Side-chain substitutions in a minibinder against a GNAT family N-acetyltransferase

An exposed β-strand edge beside a leucine-rich surface poses a twofold chemical problem: a binder must supply hydrogen-bonding partners for the backbone while covering nonpolar side chains bordered by charged ones. The target here, a GNAT family N-acetyltransferase from Eubacteriales, presented such a site. All structures were computed, and every outcome was derived from those models rather than measured.

Target sequence: MTGLLTCLYTDHNPQELRRELKDTLESVNDLLLLAFLDDYPVGLAHTSIRHDYVEGASTHERCAYLEAIYVDPDFRLQGIARGLTCRCEEWSHARDCRLFASDCELDNKESEDFHKSMGFQEVSRNIHFIKEIELR

Starting binder sequence: MRRRSRLKRRPRIFASDAPKELLPFANEESVVYVEPDDSDDDGRLIIRQFDNAKPDEVVDAFAKVILALFKQ

Predicted structure:
Amino acid sequence: MTGLLTCLYTDHNPQELRRELKDTLESVNDLLLLAFLDDYPVGLAHTSIRHDYVEGASTHERCAYLEAIYVDPDFRLQGIARGLTCRCEEWSHARDCRLFASDCELDNKESEDFHKSMGFQEVSRNIHFIKEIELR
Amino acid sequence: MRRRSRLKRRPRIFASDAPKELLPFANEESVVYVEPDDSDDDGRLIIRQFDNAKPDEVVDAFAKVILALFKQ
């Protein structure tokens, strides 16, 4: 999950959102898309080119990654998310990526169904652990 | 005989014209036609690409648009 979405979902500091957005807008390896109906923004997508480890991809292969996708709930089921995703794929293909990866939370069935409808295949599920270090 | 349907426009809730301030900084655009089930109008969707934008005003306008999008 992208830092951009994390800032939005956690209702965190607006300065952090602006910083993440500025970094993304300045990056040649990142794509930001907005979808508009007339003058009204209805959707967003963020795709990156990753050069480090991506689940299900070779460590020697550039992989495009769908970092964020969001459509205004009032405008869903009208092909907006599909249109955004297809544009991301075209951008990635023009940059010689052959793989397009993504992830979602395990309990997010809507996102899972969307990804499968777009041709993504599940490659793994992960459990994350954390503890505090308690030394004296 | 067909009855017309009319899409309601959402009210604009921005205190400024943040979407209009942002549009000159789009790099590319594409048009996708989205057709509602009972539409007399074309469902014209414009997808705009943003990369390498630099001005601080662009960042502020972009952030306002995203926040409004998520709070709806």

In the starting model, the 72-residue binder paired its second strand with the target's Leu32, Leu34 and Phe36. Its third helix lay against the target helix bearing Arg18, Leu21, Lys22 and Leu25. Each step altered the best design so far, called the template, and was compared with it.

Step 1. Binder aspartate 51 was changed to glycine, and isoleucine 66 to threonine. Asp51, in a loop, had only grazed the target's Leu25, Asp30 and Trp91, while Ile66, in the third helix, had packed against its Leu8 and Leu21. Predicted affinity fell sharply, and no reliable complex was obtained. A smaller, polar threonine may have suited the leucines poorly, although added loop flexibility from glycine could also have contributed.

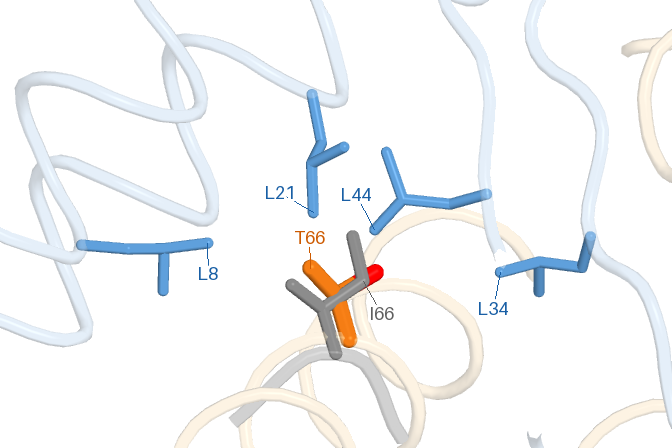
Isoleucine 66 to threonine near target Leu8, Leu21, Leu34 and Leu44, with the old side chain gray, the new one orange and target residues blue. Each close-up shows one of several predicted models, with close polar atoms joined by dashes; some don't hold up in repeat predictions, and the text doesn't count them.

Step 2. In the binder's third helix, phenylalanine 62 was changed to alanine, and alanine 63 to isoleucine. Phe62 had covered the target's Leu21, Leu25, Leu32 and Leu34, and Ala63 had rested against its Arg18. A large fall in predicted affinity followed, with the binder's placement left uncertain. Lost nonpolar coverage and crowding by the branched isoleucine were both possible causes, which this pairing could not separate.

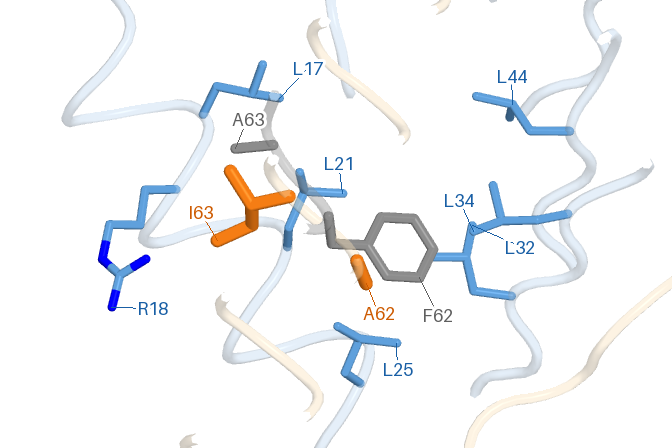
Phenylalanine 62 to alanine and alanine 63 to isoleucine, with target residues including Arg18, Leu21, Leu25, Leu32 and Leu34.

Step 3. Binder isoleucine 66 was changed to serine, and phenylalanine 70 to tryptophan. Ile66 had touched target Leu8 and Leu21; Phe70, a helical turn further on, had met Leu5, Leu8, Tyr9 and the target's Tyr70. Predicted affinity dropped steeply, and the model gave no dependable arrangement. Serine probably covered the leucines poorly, and the larger tryptophan may not have fitted, but neither was tested alone.

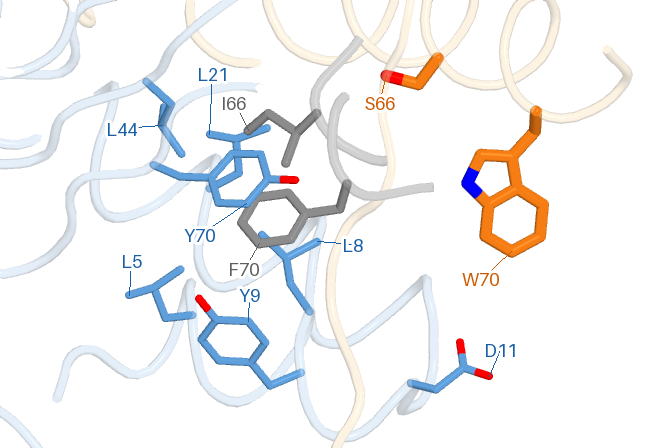
Phenylalanine 70 to tryptophan and isoleucine 66 to serine, overlaid on the template's pose near target Leu5, Leu8, Tyr9, Leu21 and Tyr70.

Step 4. Binder proline 19 was changed to tyrosine, and isoleucine 66 to leucine. Pro19, in a loop, had lain against target Pro41, and Ile66 against Leu8 and Leu21. Predicted affinity was essentially unchanged, so the template was retained. Both new residues kept those partners, with Tyr19 adding the target's Asp39 and Leu66 its Leu44, while binder Phe62 lost touch with Leu25. Set beside the threonine and serine variants, this suggested that position 66 preferred a sizeable nonpolar side chain.

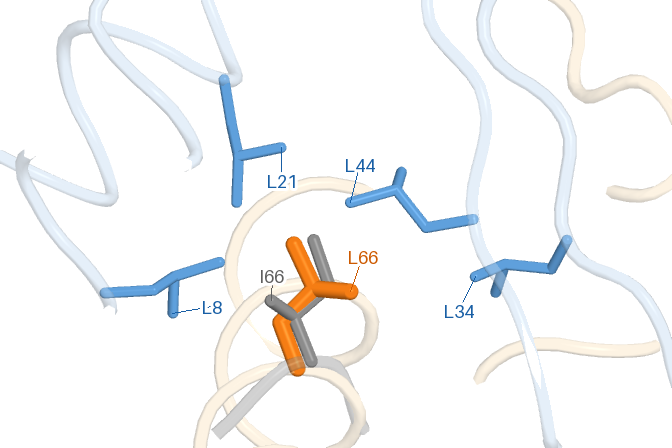
Isoleucine 66 to leucine among target Leu8, Leu21, Leu34 and Leu44.

Step 5. Leucine 67, which packed from the binder's third helix onto target Leu17, was changed to isoleucine. Predicted affinity held level, and the substitution was not adopted. Ile67 still met Leu17, although binder Phe62 again lost its contact with target Leu25. The two isomers apparently offered equivalent nonpolar surfaces here.

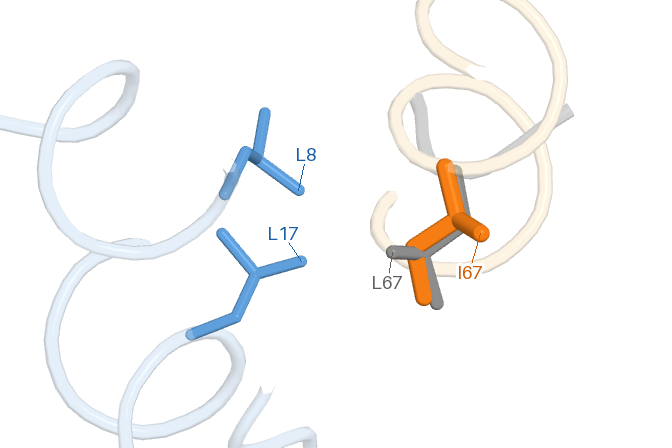
Leucine 67 to isoleucine beside target Leu8 and Leu17.

Step 6. Binder leucine 69 was changed to glycine. From late in the third helix, it had contacted the target's Val42, Gly43 and Tyr70. This substitution alone made predicted affinity fall greatly, leaving no trustworthy model of the complex. Glycine removed the whole side chain and is a poor helix former, so both packing and local structure may have suffered.

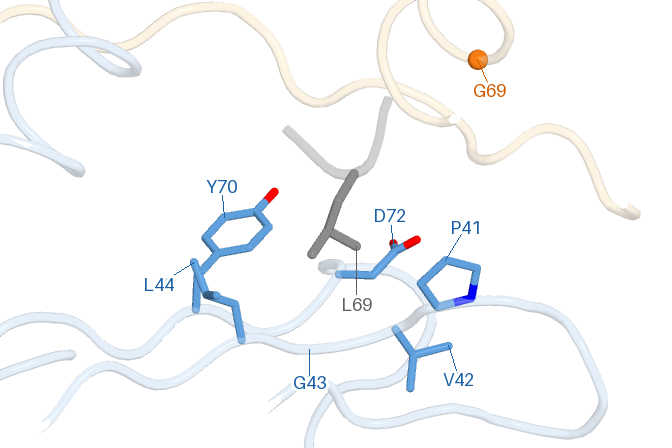
Leucine 69 to glycine, overlaid on the template's pose near target Pro41, Val42, Gly43 and Tyr70.

Step 7. Binder phenylalanine 62, whose ring lay on target Leu21, Leu25, Leu32 and Leu34, was changed to aspartate. Predicted affinity fell markedly, and the binder could not be placed with confidence. Aspartate holds its charge close to the backbone and favors helices weakly, so it may have been especially hard to accommodate beside these leucines in this template.

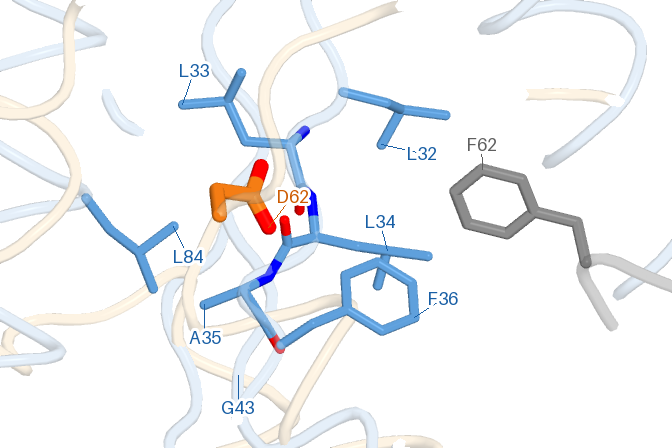
Phenylalanine 62 to aspartate, overlaid on the template's pose with target residues including Leu32, Leu33, Leu34 and Phe36.

Step 8. In the binder's second strand, phenylalanine 50 was changed to leucine. Phe50 had formed a backbone hydrogen bond with target Leu32 and packed against Leu34. The result was a steep fall in predicted affinity, with no credible docked structure. Since leucine is also nonpolar and has the same backbone groups, the ring's size or flat shape probably mattered.

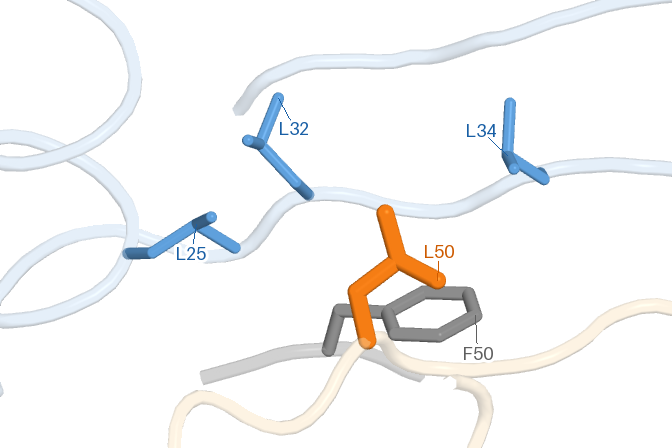
Phenylalanine 50 to leucine near target Leu25, Leu32 and Leu34.

Step 9. Binder arginine 48, in the same strand, was changed to phenylalanine. Arg48 had shared a backbone hydrogen bond with target Leu34 and leaned on Phe36. Predicted affinity rose, and this variant became the template. Phe48 kept the hydrogen bond but not the Phe36 contact. Binder Pro19 moved from target Pro41 to Phe36, where binder Leu22 also took over from Leu23. The binder's Lys20 gained a backbone hydrogen bond to target Asp39, and its Leu45 left Ala35. The benefit thus seemed indirect: an uncharged, strand-favoring residue may have let its neighbors settle better.

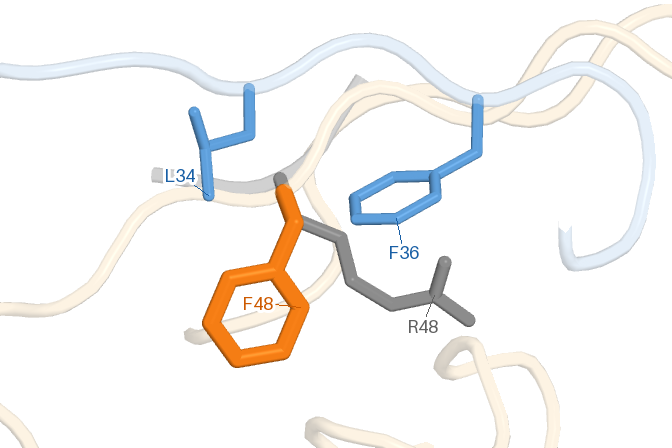
Arginine 48 to phenylalanine beside target Leu34 and Phe36.

Step 10. Binder aspartate 40 was changed to glutamate, and phenylalanine 62 to glutamate. Asp40, in a loop, had no persistent target contact, whereas Phe62 still covered the four leucines. Predicted affinity rose, and both substitutions were carried forward. The binder shifted, leaving Glu62 just brushing target Leu25 and Glu40 still without a partner. Binder Asn52 gained packing against target Ser27 and Val28 and a hydrogen bond to the Ser27 backbone, while binder Pro55, Val59 and Val65 lost contacts with Glu26, Arg18 and Leu34, respectively. Glutamate is longer and more helix-compatible than aspartate, which might explain the contrast with step 7, but the template also differed, and neither substitution could be credited alone.

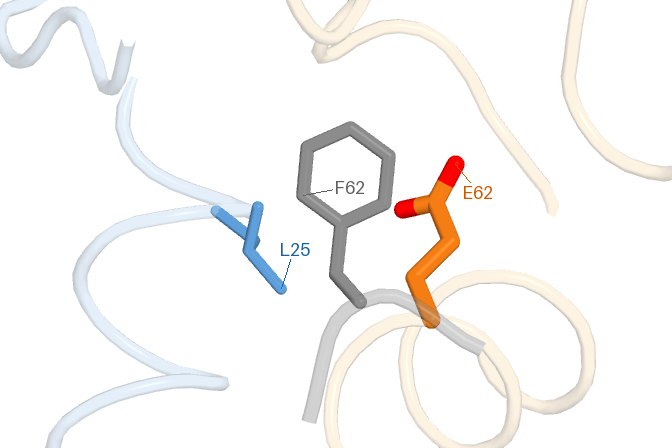
Phenylalanine 62 to glutamate near target Leu25, with the previous binder overlaid on the new pose.

Step 11. Binder isoleucine 46, in the second strand, was changed to threonine. It had made a backbone hydrogen bond with target Phe36 and packed against Asp38. Predicted affinity fell, and the template stood. Thr46 preserved the hydrogen bond but lost the Asp38 contact, suggesting that isoleucine's larger nonpolar side chain contributed something beyond strand pairing.

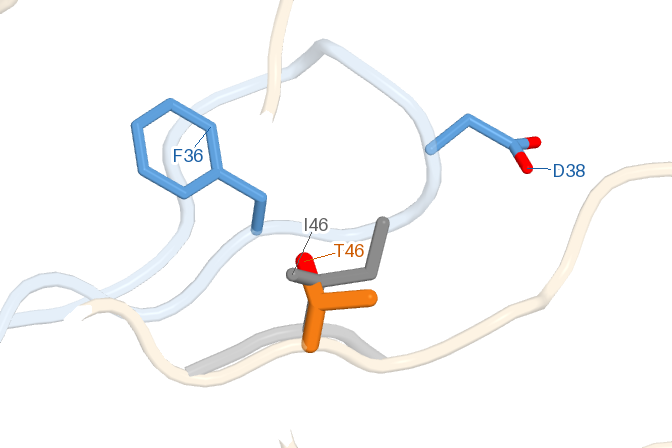
Isoleucine 46 to threonine beside target Phe36 and Asp38.

Step 12. Binder lysine 8 was changed to arginine, and arginine 12 to valine. Neither loop residue had touched the target consistently. Predicted affinity fell by a wide margin. The replacements made no lasting contacts either; binder Arg10 gained a salt bridge with target Glu90, and binder Asp60 lost packing against Lys22. These small differences did not explain the fall.

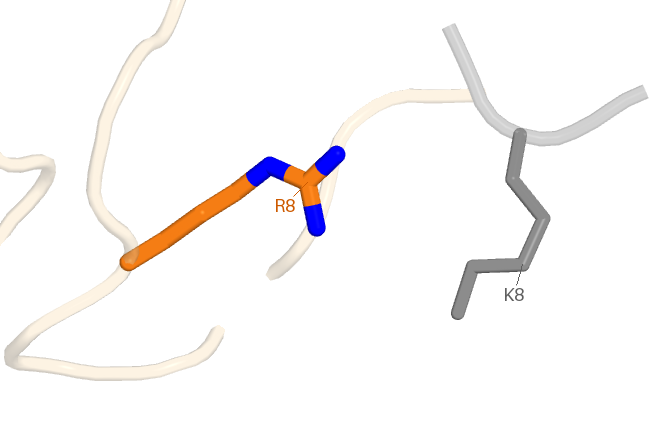
Lysine 8 to arginine, with the previous binder overlaid on the new pose and no target residue near enough to draw.

Step 13. Leucine 23, in the binder's second helix, was changed to alanine. In this template it had no regular target partner. Predicted affinity stayed about the same, and the template was kept. Ala23 likewise made no stable contact, so the leucine was probably dispensable once it had left target Phe36.

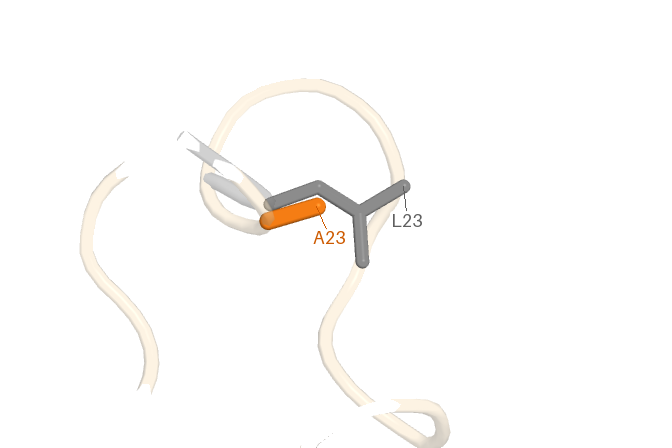
Leucine 23 to alanine, with no target residue within drawing range.

Step 14. Binder leucine 45 was changed to phenylalanine, and phenylalanine 70 to arginine. Leu45, in the second strand, had touched target Ile80, while Phe70 by now lay on Leu5, Leu34 and Pro41. There was a large fall in predicted affinity. In a shifted complex, Phe45 met target Leu37, Gly79 and Ile80, and Arg70 packed on Leu8 and Asp11, forming a salt bridge with Asp11 and a hydrogen bond to the Thr10 backbone. Binder Arg44 lost its backbone hydrogen bonds with target Asp38, and binder Ile47 left Gly83. The new contacts, including some elsewhere, apparently did not offset weaker strand pairing and the loss of Phe70's nonpolar packing; either substitution could have been responsible.

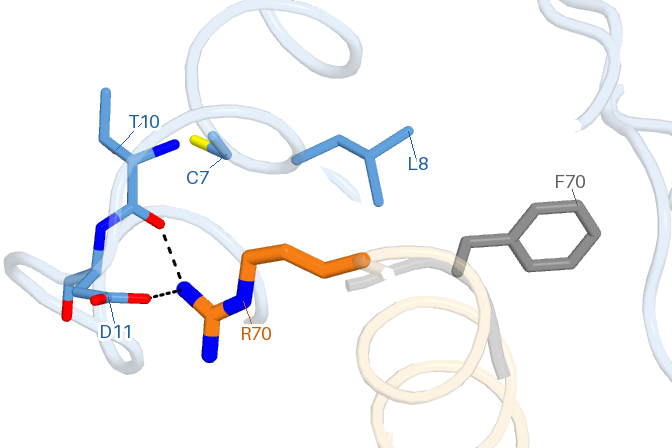
Phenylalanine 70 to arginine near target Cys7, Leu8, Thr10 and Asp11, with the previous binder overlaid on the new pose.

Step 15. Binder phenylalanine 48 was changed to glutamate, and valine 59 to isoleucine. Phe48 had paired its backbone with target Leu34, and Val59, in the third helix, had packed against Lys22, Leu25 and Glu26. Predicted affinity fell heavily, and no convincing complex emerged. A charge at position 48 may have been unfavorable, as step 9 also suggested, but crowding by Ile59 could not be excluded.

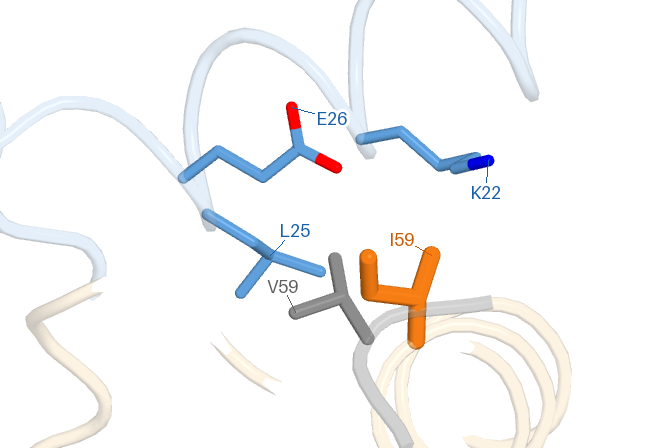
Valine 59 to isoleucine, overlaid on the template's pose near target Lys22, Leu25 and Glu26.

Step 16. Binder asparagine 27, a loop residue without a sustained target contact, was changed to arginine. Predicted affinity dropped sharply, and the binder's position became uncertain. The contacts offered no explanation, though an effect on the binder's own fold was possible.

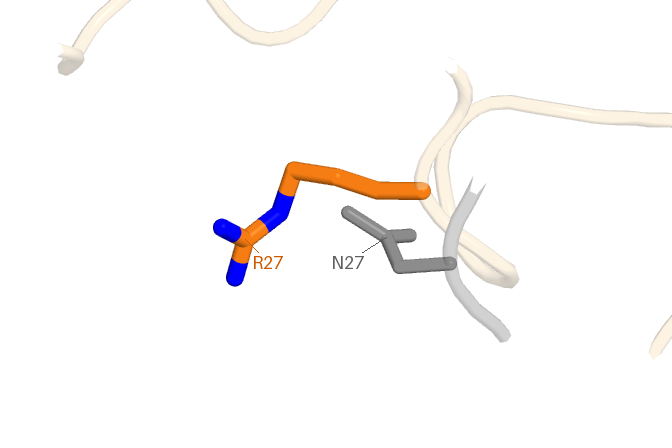
Asparagine 27 to arginine, with no target residue close enough to show.

The best design overall was the template from step 10, combining arginine 48 to phenylalanine, aspartate 40 to glutamate and phenylalanine 62 to glutamate. Its interface was confidently modelled, and its predicted affinity was far above that of the starting binder.

Final binder sequence: MRRRSRLKRRPRIFASDAPKELLPFANEESVVYVEPDDSEDDGRLIIFQFDNAKPDEVVDAEAKVILALFKQ

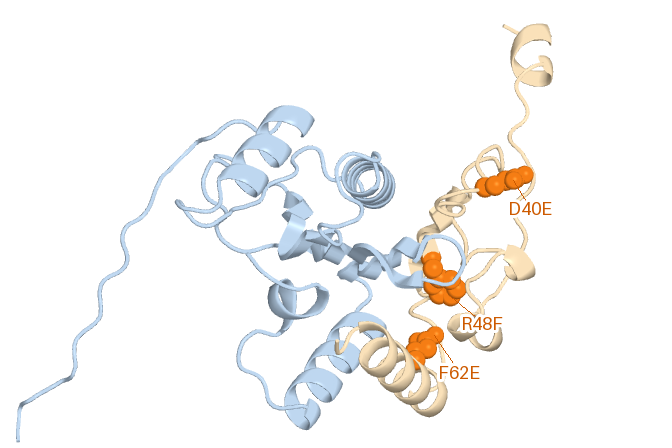
The final complex, with the target pale blue, the binder pale orange and side chains differing from the start as orange spheres.

Taken together, the predictions favored a binder whose Arg44, Ile46 and Phe48 paired their backbones with target Asp38, Phe36 and Leu34. Along the strand they preferred isoleucine to threonine at 46, phenylalanine to a charged residue at 48, and phenylalanine to leucine at 50, facing target Leu25, Leu32 and Leu34. In the third helix they favored sizeable aliphatic residues at 66, 67 and 69 and retention of Phe70, covering target Leu21, Leu25, Phe36 and Leu5, although the evidence for 66 and 70 came only from paired substitutions. At the rim, the best model had binder Asp56 and Asp60 forming salt bridges with target Lys22, Asp60 also with Arg18, and Asn52 hydrogen bonding to Ser27; these were not tested directly.

The predictions argued against glycine at binder position 69 and, less certainly, small polar residues at 66. Position 62 appeared to depend on context, since aspartate was disfavored in the starting design while glutamate belonged to the best one. They also counselled caution with loop substitutions at 8, 12 and 27, where variants lost predicted affinity even though the original residues had no steady hold on the target.